# Fitting a minibinder to a bacterial NAD(P)-binding domain

How does a small helical protein grip a surface that mixes glycine and alanine, which offer little side chain to hold, with histidine, aromatic rings and charges of both signs? This site on a bacterial NAD(P)-binding domain-containing protein poses that problem. All structures and outcomes here are computed predictions, with no binding measured.

Target sequence: MPALVVGADTPQGAKIIDALTQRDGDLRAFVSTSDARGHLLARGIPAANGDVSDGSHVGGAAYGAFCVICVSTATHDERERAFAGTPEAVVAQWADGFKDAGVARIIWVSCDDVDGSALADIGAEFVSIVFDKTAPSRVLHLVDADTV

Starting minibinder, 63 residues: MTDREILKLMIKNAKNEEEWFEFFERWEQTDFSMFDLADMSTSPRFRALKKLLKKYKRYKRRR

Predicted complex (target, then binder):
């Protein structure tokens, strides 16, 4: 089952992507620019780009994924805000999209004080971790865990 | 043109329900996933696609 990283083009998301390339499982990314998409494609990593505040688009990228890794830094992307004006509103957009997509597991990677709790209530397994130097390897273990 | 290029153009240019339904019927003949469609689309076009897909599924169930 594929794993999706939302915020793969953030500094923290890039480190998580690097760790997840160690898996044999499929890996996908959602990023905010076509340049970031191009860099991931050059590495053989499928990526879609769009407005991170659009839960319908982010959710579309999550269709068929078992696990979504959400990097809190991505909720601050100022380049497109058409669908949500605050970081917590972006998280709510993601929650709607991931519920529609039928995502089974969500890993919230907390890099700041943005509240990710809207993701805990959609019927998926939910785990929150604080980003630090060990977070990429912890995400790798959580993606493949039997339960969280 | 490849199937991917054709679908991408149809997503970009569809203006009404008839054109969107034509797109969905063509998409059904391919192996492209929803992720592929998200990748082919800008955010506003994908939002339109998702809205019309719900209508299309209801239409197909009633045929």

On binder helix 3, Met34 lies against target Gly60 and Tyr63, and Phe35 against target Arg28, Pro46, Ala47, Ala48 and Ala61. Binder Ala38 hydrogen-bonds through its backbone to target His57, and binder Asp39 pairs with target Arg37.

On binder helix 4, Ser43 hydrogen-bonds to the target's His57 and Asp51 backbone, while Phe46 covers target Ser56, His57 and Gly60. Binder Arg47 and Lys50 form salt bridges with target Asp54 and Asp100, respectively.

Every mutation is in the binder, and each variant is built from the running best.

## Ser41Ala

Taken on its own, Ser41Ala is predicted to favor binding, and it is carried forward. The loop serine only grazes target Asn49 and His57. Alanine makes a backbone hydrogen bond to His57, and binder Ala38 gains contact with target Ala61, suggesting that the loop settles better without the hydroxyl.

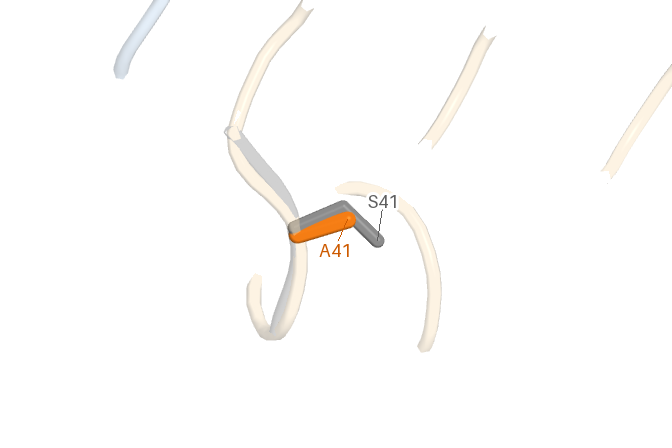
Ser41Ala, with the old side chain gray and the new orange; target residues, blue in close-ups, are too distant to appear here. In every panel, a dashed line is a polar contact in that particular model; the text goes by what most predictions agree on, which may be fewer bonds.

## Phe35Tyr and Lys50Arg

Computed scoring places Phe35Tyr with Lys50Arg far below the running best. No reliable complex emerges. Arginine keeps the charge that pairs with target Asp100, so suspicion falls on the hydroxyl added to a closely surrounded ring, though neither mutation is isolated.

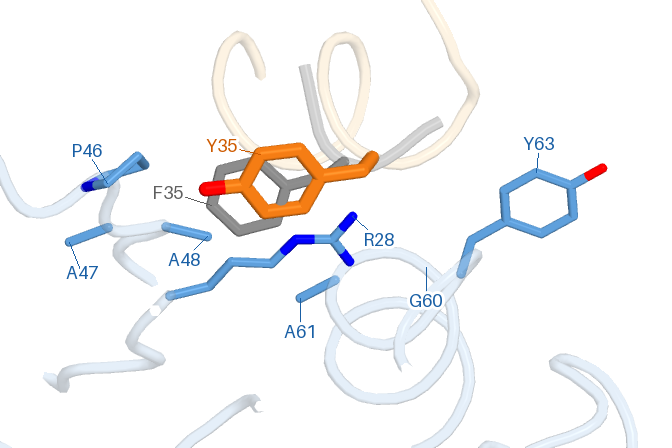
Phe35Tyr with target Arg28, Pro46, Ala47 and Ala61.

## Phe35Thr, Asp39Asn and Ala41Leu

If the binder undergoes Phe35Thr, Asp39Asn and Ala41Leu, its complex is expected to form far less readily. Its placement becomes uncertain. Losing the ring, neutralizing the partner of target Arg37 and enlarging the loop residue could each contribute.

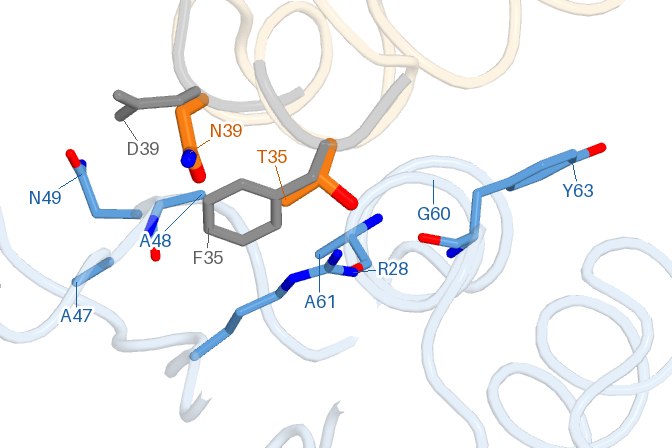
Phe35Thr and Asp39Asn, overlaid on the earlier pose, with target Arg28, Ala48 and Ala61.

## Phe46Ala and Arg47Ala

The Phe46Ala, Arg47Ala variant shows a large predicted loss in affinity. It finds no dependable position, plausibly because helix 4 gives up both the ring over target His57 and the arginine reaching target Asp54 and Phe83.

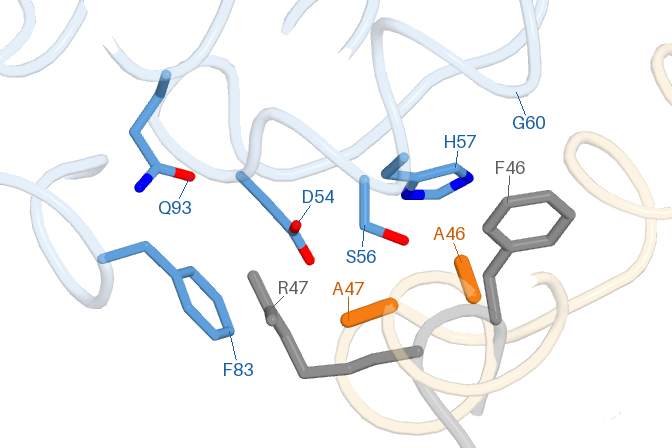
Phe46Ala and Arg47Ala, overlaid on the earlier pose, with target Asp54, His57 and Phe83.

## Phe35Tyr and Thr42Tyr

Phe35Tyr with Thr42Tyr is a probable impairment, and a large one. The model cannot settle on a bound arrangement. Tyrosine at binder position 35 is again suspect, but a bulky ring replacing the loop threonine, which only brushes target His57, may also interfere.

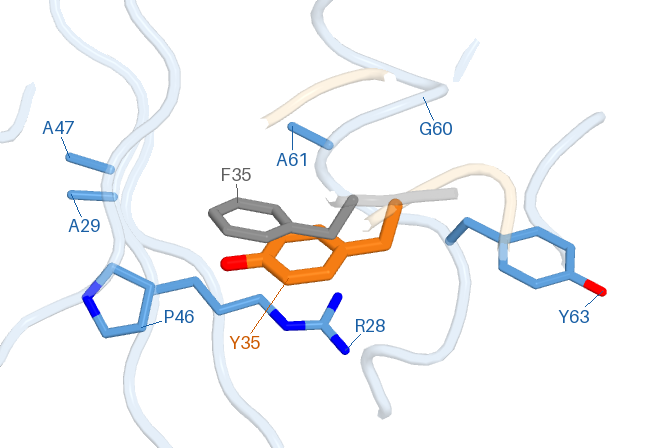
Phe35Tyr with target Arg28, Ala29, Pro46 and Tyr63.

## Phe46Ile and Arg47Gly

Within the binder, Phe46Ile and Arg47Gly sharply decrease predicted affinity. No trustworthy interface remains to inspect. Isoleucine is hydrophobic but lacks a flat face for target His57, while glycine removes the charge facing target Asp54 and may loosen helix 4.

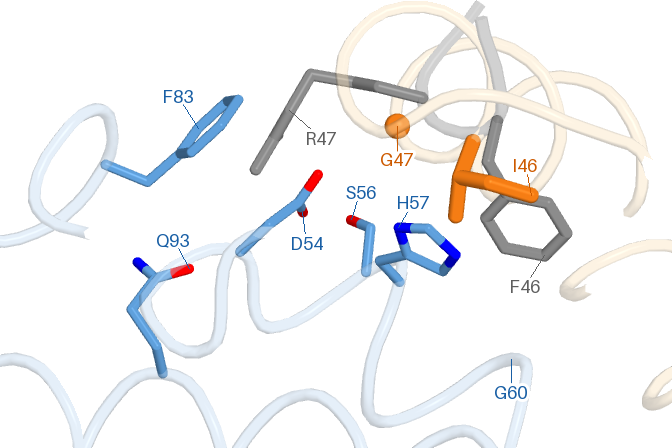
Phe46Ile and Arg47Gly with target Asp54, Ser56, His57 and Phe83.

## Phe35Tyr, Asp39Ile and Phe46Asp

Taken together, Phe35Tyr, Asp39Ile and Phe46Asp are predicted to strongly disfavor binding. The docking is unresolved. Both interface phenylalanines change and target Arg37 loses its partner; burying aspartate where a ring lay would probably be costly, since a charge must shed its water.

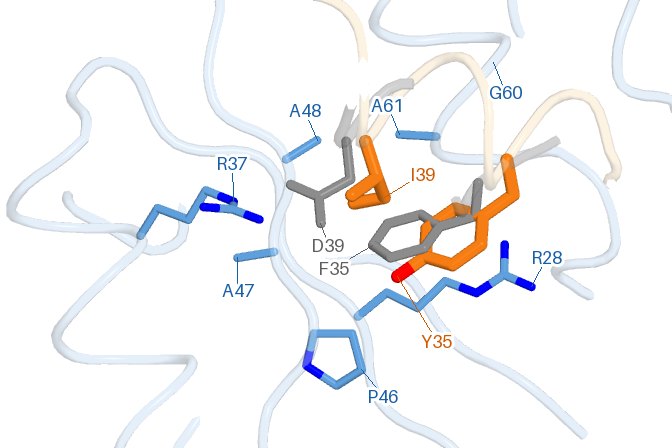
Phe35Tyr and Asp39Ile with target Arg28, Arg37 and Ala48.

## Ala38Met and Arg47Ser

The prediction puts Ala38Met with Arg47Ser far below the running best. With no clear binding mode, the causes are inferred: methionine may overfill the space beside target His57 and Ala61, and serine cannot replace the salt bridge to target Asp54.

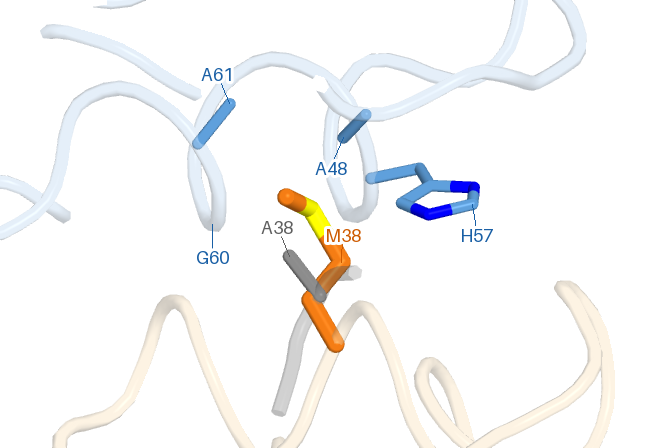
Ala38Met with target Ala48, His57, Gly60 and Ala61.

## Phe35Gln, Ala38Leu and Phe46His

With Phe35Gln, Ala38Leu and Phe46His, the complex is expected to form much less readily. The binder has no convincing placement. Its hydrophobic rings give way to polar groups while the alanine against target Ala61 grows, so poorer burial and crowding are both plausible.

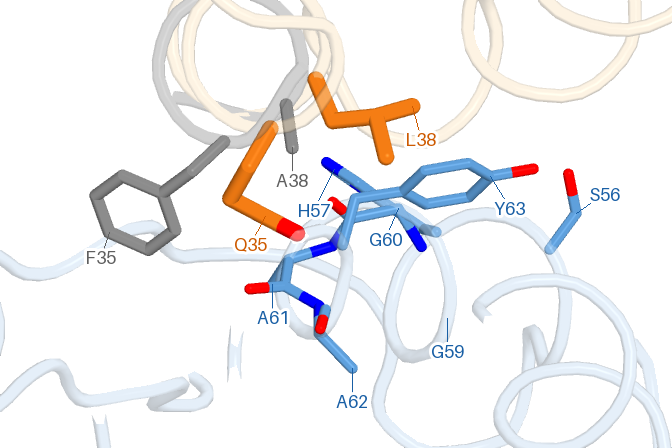
Phe35Gln and Ala38Leu, overlaid on the earlier pose, with target His57, Gly60 and Ala61.

## Phe35Glu and Ser43Phe

For the Phe35Glu, Ser43Phe variant, the computed result is a large loss in affinity. The bound geometry is undetermined. Glutamate brings charge to a largely nonpolar patch, and phenylalanine lacks the hydroxyl that suits target Asp51 and His57; either could be responsible.

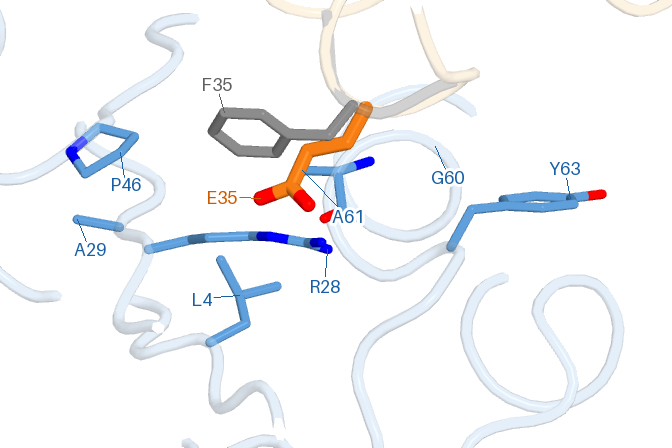
Phe35Glu, overlaid on the earlier pose, with target Arg28, Pro46 and Ala61.

## Phe23Leu, Asp39Ala and Phe46Met

The combination of Phe23Leu, Asp39Ala and Phe46Met is a probable impairment. Binder position 23, in helix 2, has no lasting target contact. Ala39 still touches target Ala48 but loses the salt bridge to target Arg37. Met46 keeps target His57 and leaves Ser56 and Gly60, suggesting that a flexible chain covers this surface less well. Binder Ala41 also loses its hydrogen bond, while Lys50 gains contact with target Ser56.

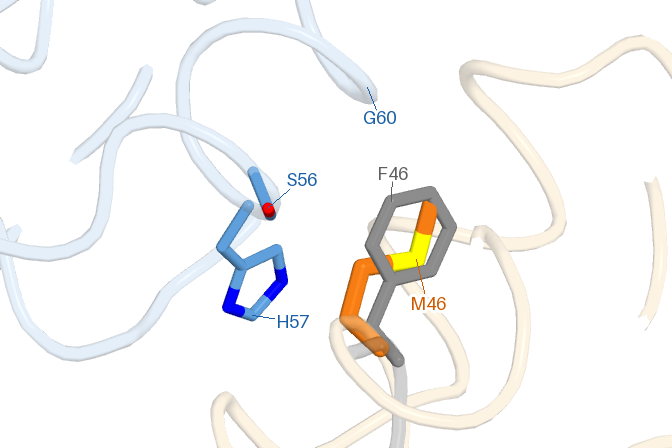
Phe46Met with target Ser56, His57 and Gly60.

## Glu22Ala

The Glu22Ala change leaves predicted affinity about the same and is not kept. Neither side chain at this helix 2 position engages the target steadily, and a new contact between binder Ser43 and target Asp51 brings no evident benefit.

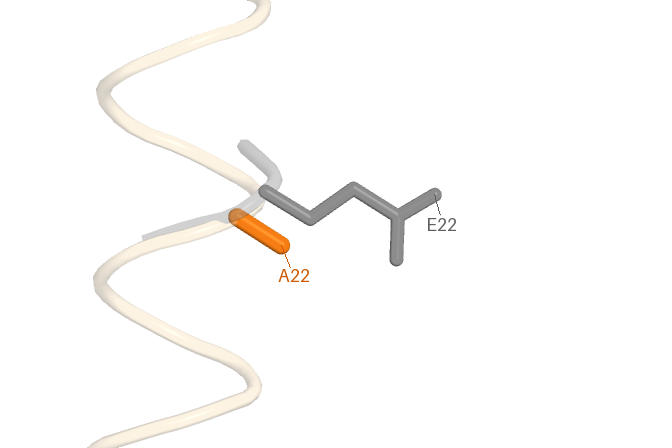
Glu22Ala, with no target residue near enough to draw.

## Ala38Ser

On its own, Ala38Ser is predicted to disfavor binding strongly. One added hydroxyl leaves the model without a credible complex. Alanine sits against target Ala61 with its backbone bonded to target His57, so there may be neither room nor a partner for a polar group. Serine also favors helices less.

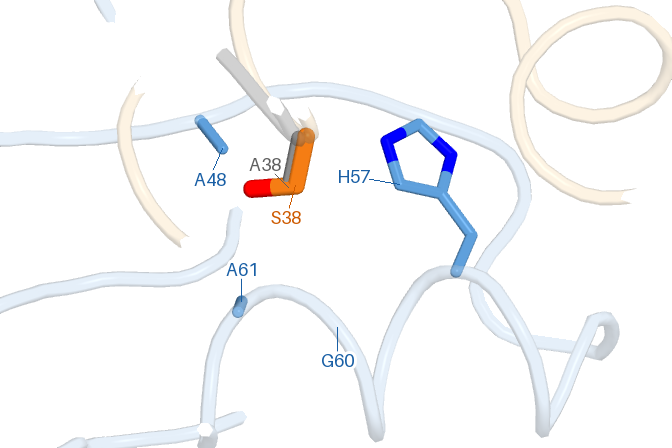
Ala38Ser with target Ala48, His57, Gly60 and Ala61.

## Asp39Ala, Lys50Ile and Arg61Ala

Modelling ranks Asp39Ala, Lys50Ile and Arg61Ala together above the running best, and all are carried forward. The salt bridges to target Arg37 and Asp100 disappear. Binder Ala39 stays against target Ala48, which binder Phe35 no longer touches, and the new helix 4 residues make no persistent target contact. The contacts do not explain the gain, but those salt bridges appear dispensable.

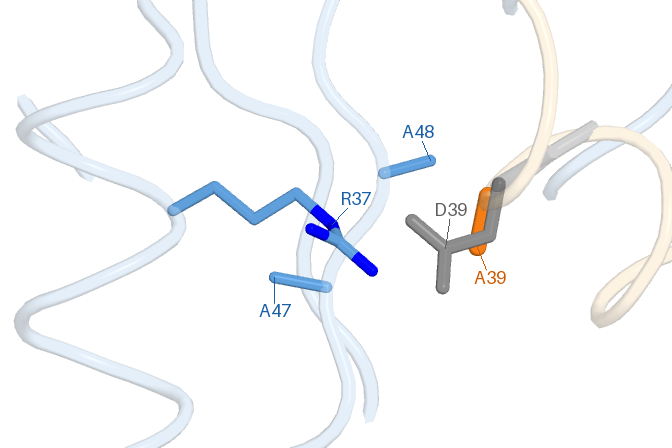
Asp39Ala with target Arg37, Ala47 and Ala48.

## Ala39Thr and Ser43Asp

If the binder takes Ala39Thr and Ser43Asp, its complex is expected to form more readily, and both are kept. Thr39 retains contact with target Ala48. Asp43 preserves the hydrogen bonds to the target's His57 and Asp51 backbone, and its packing spreads to target Gly50, Asp51 and Phe83.

Target Asp54 now has a like charge nearby, but binder Arg47 also packs against it and may offset the repulsion. The broader fit is a plausible source of the gain, although neither mutation is tested alone.

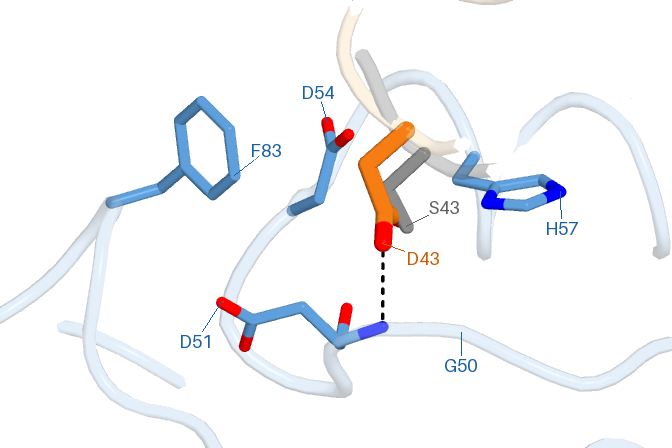
Ser43Asp with target Gly50, Asp51, Asp54, His57 and Phe83.

## Ala38Gln

Variant Ala38Gln gives a large loss in modelled affinity. No well-defined complex results. Like serine, glutamine is larger and more polar than alanine, which supports the idea of a tight space beside target His57 and Ala61.

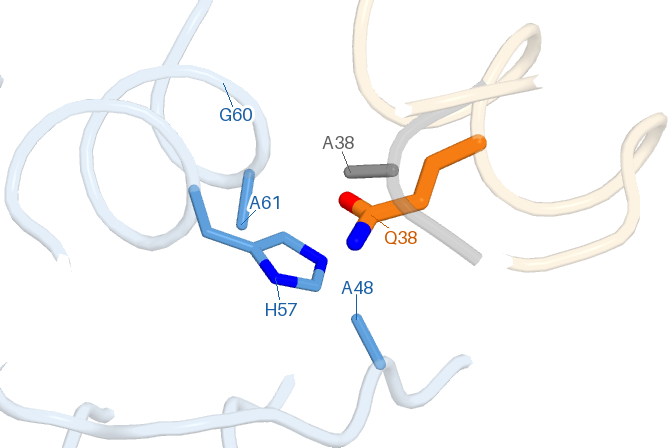
Ala38Gln with target Ala48, His57, Gly60 and Ala61.

## Glu19Asp

Against this target, Glu19Asp is a probable impairment. This helix 2 position has no stable target contact before or after, yet binder Asp43 loses its packing against target His57. Aspartate's weaker helix preference might act through the fold, but the link is uncertain.

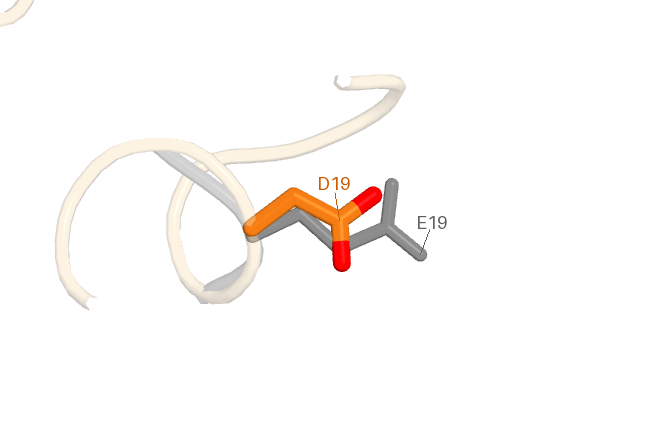
Glu19Asp, with no target residue within drawing range.

## Arg63Gln

Within the binder, Arg63Gln increases predicted affinity and joins the running best. Neither residue at the binder's C-terminus holds on to the target, so the contacts leave this gain unexplained.

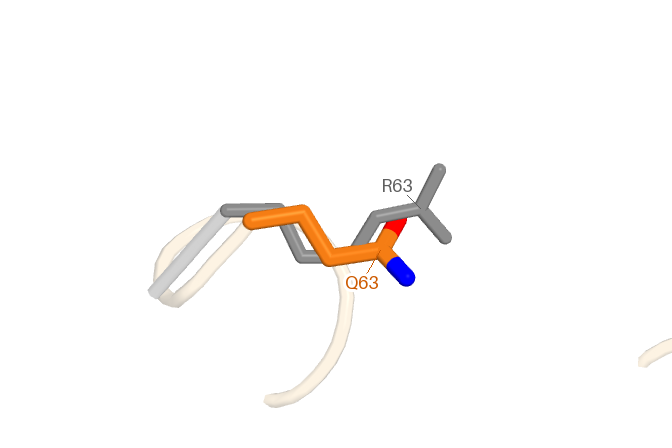
Arg63Gln, with no target residue close enough to show.

## Met34Gln, Phe35Leu and Ala38Ile

Taken together, Met34Gln, Phe35Leu and Ala38Ile are predicted to weaken binding greatly. The binder cannot be placed reliably. Helix 3 turns more polar beside target Tyr63, loses its ring beside target Pro46 and gains bulk beside target Ala61. Given the single mutations at binder position 38, that bulk might suffice.

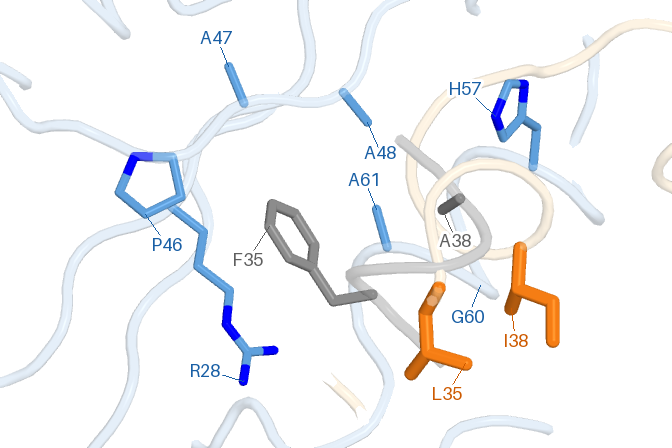
Phe35Leu and Ala38Ile, overlaid on the earlier pose, with target Arg28, Pro46, His57 and Ala61.

## The resulting design

The overall best is the variant made by Arg63Gln, which is predicted to be far better than the start. It also carries Asp39Thr (by way of alanine), Ser41Ala, Ser43Asp, Lys50Ile and Arg61Ala, and its interface is modelled with confidence.

Final sequence: MTDREILKLMIKNAKNEEEWFEFFERWEQTDFSMFDLATMATDPRFRALIKLLKKYKRYKARQ

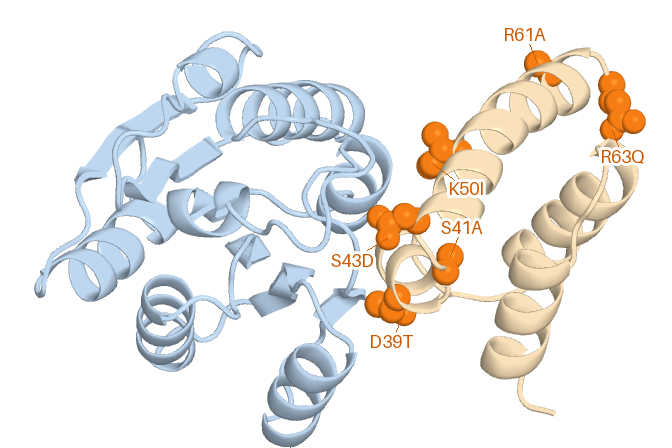
The final complex, with the target pale blue, the binder pale orange and side chains that differ from the start as orange spheres.

## What this target wants from a binder

The predictions favor helices 3 and 4 fitted closely around target His57, Gly60 and Ala61. The clearest preference is for alanine at binder position 38, where serine or glutamine alone is very damaging. Around it, binder Met34, Phe35 and Phe46 supply hydrophobic cover. Every variant replacing one of them fares worse, though always with other mutations present.

At the polar end, the predictions favor a short hydrogen-bonding side chain at binder position 43, aspartate in the best design, with Arg47 reaching target Asp54 and Phe83. Alanine suits binder position 41, although its hydrogen bond does not persist in the final interface. A small neutral residue serves at binder position 39, and salt bridges to target Arg37 and Asp100 appear optional.

The predictions argue against enlarging binder Ala38, putting polar groups in place of the interface phenylalanines, or removing Arg47. They also caution against treating positions outside the interface as free, since Glu19Asp and Arg63Gln move predicted binding in opposite directions.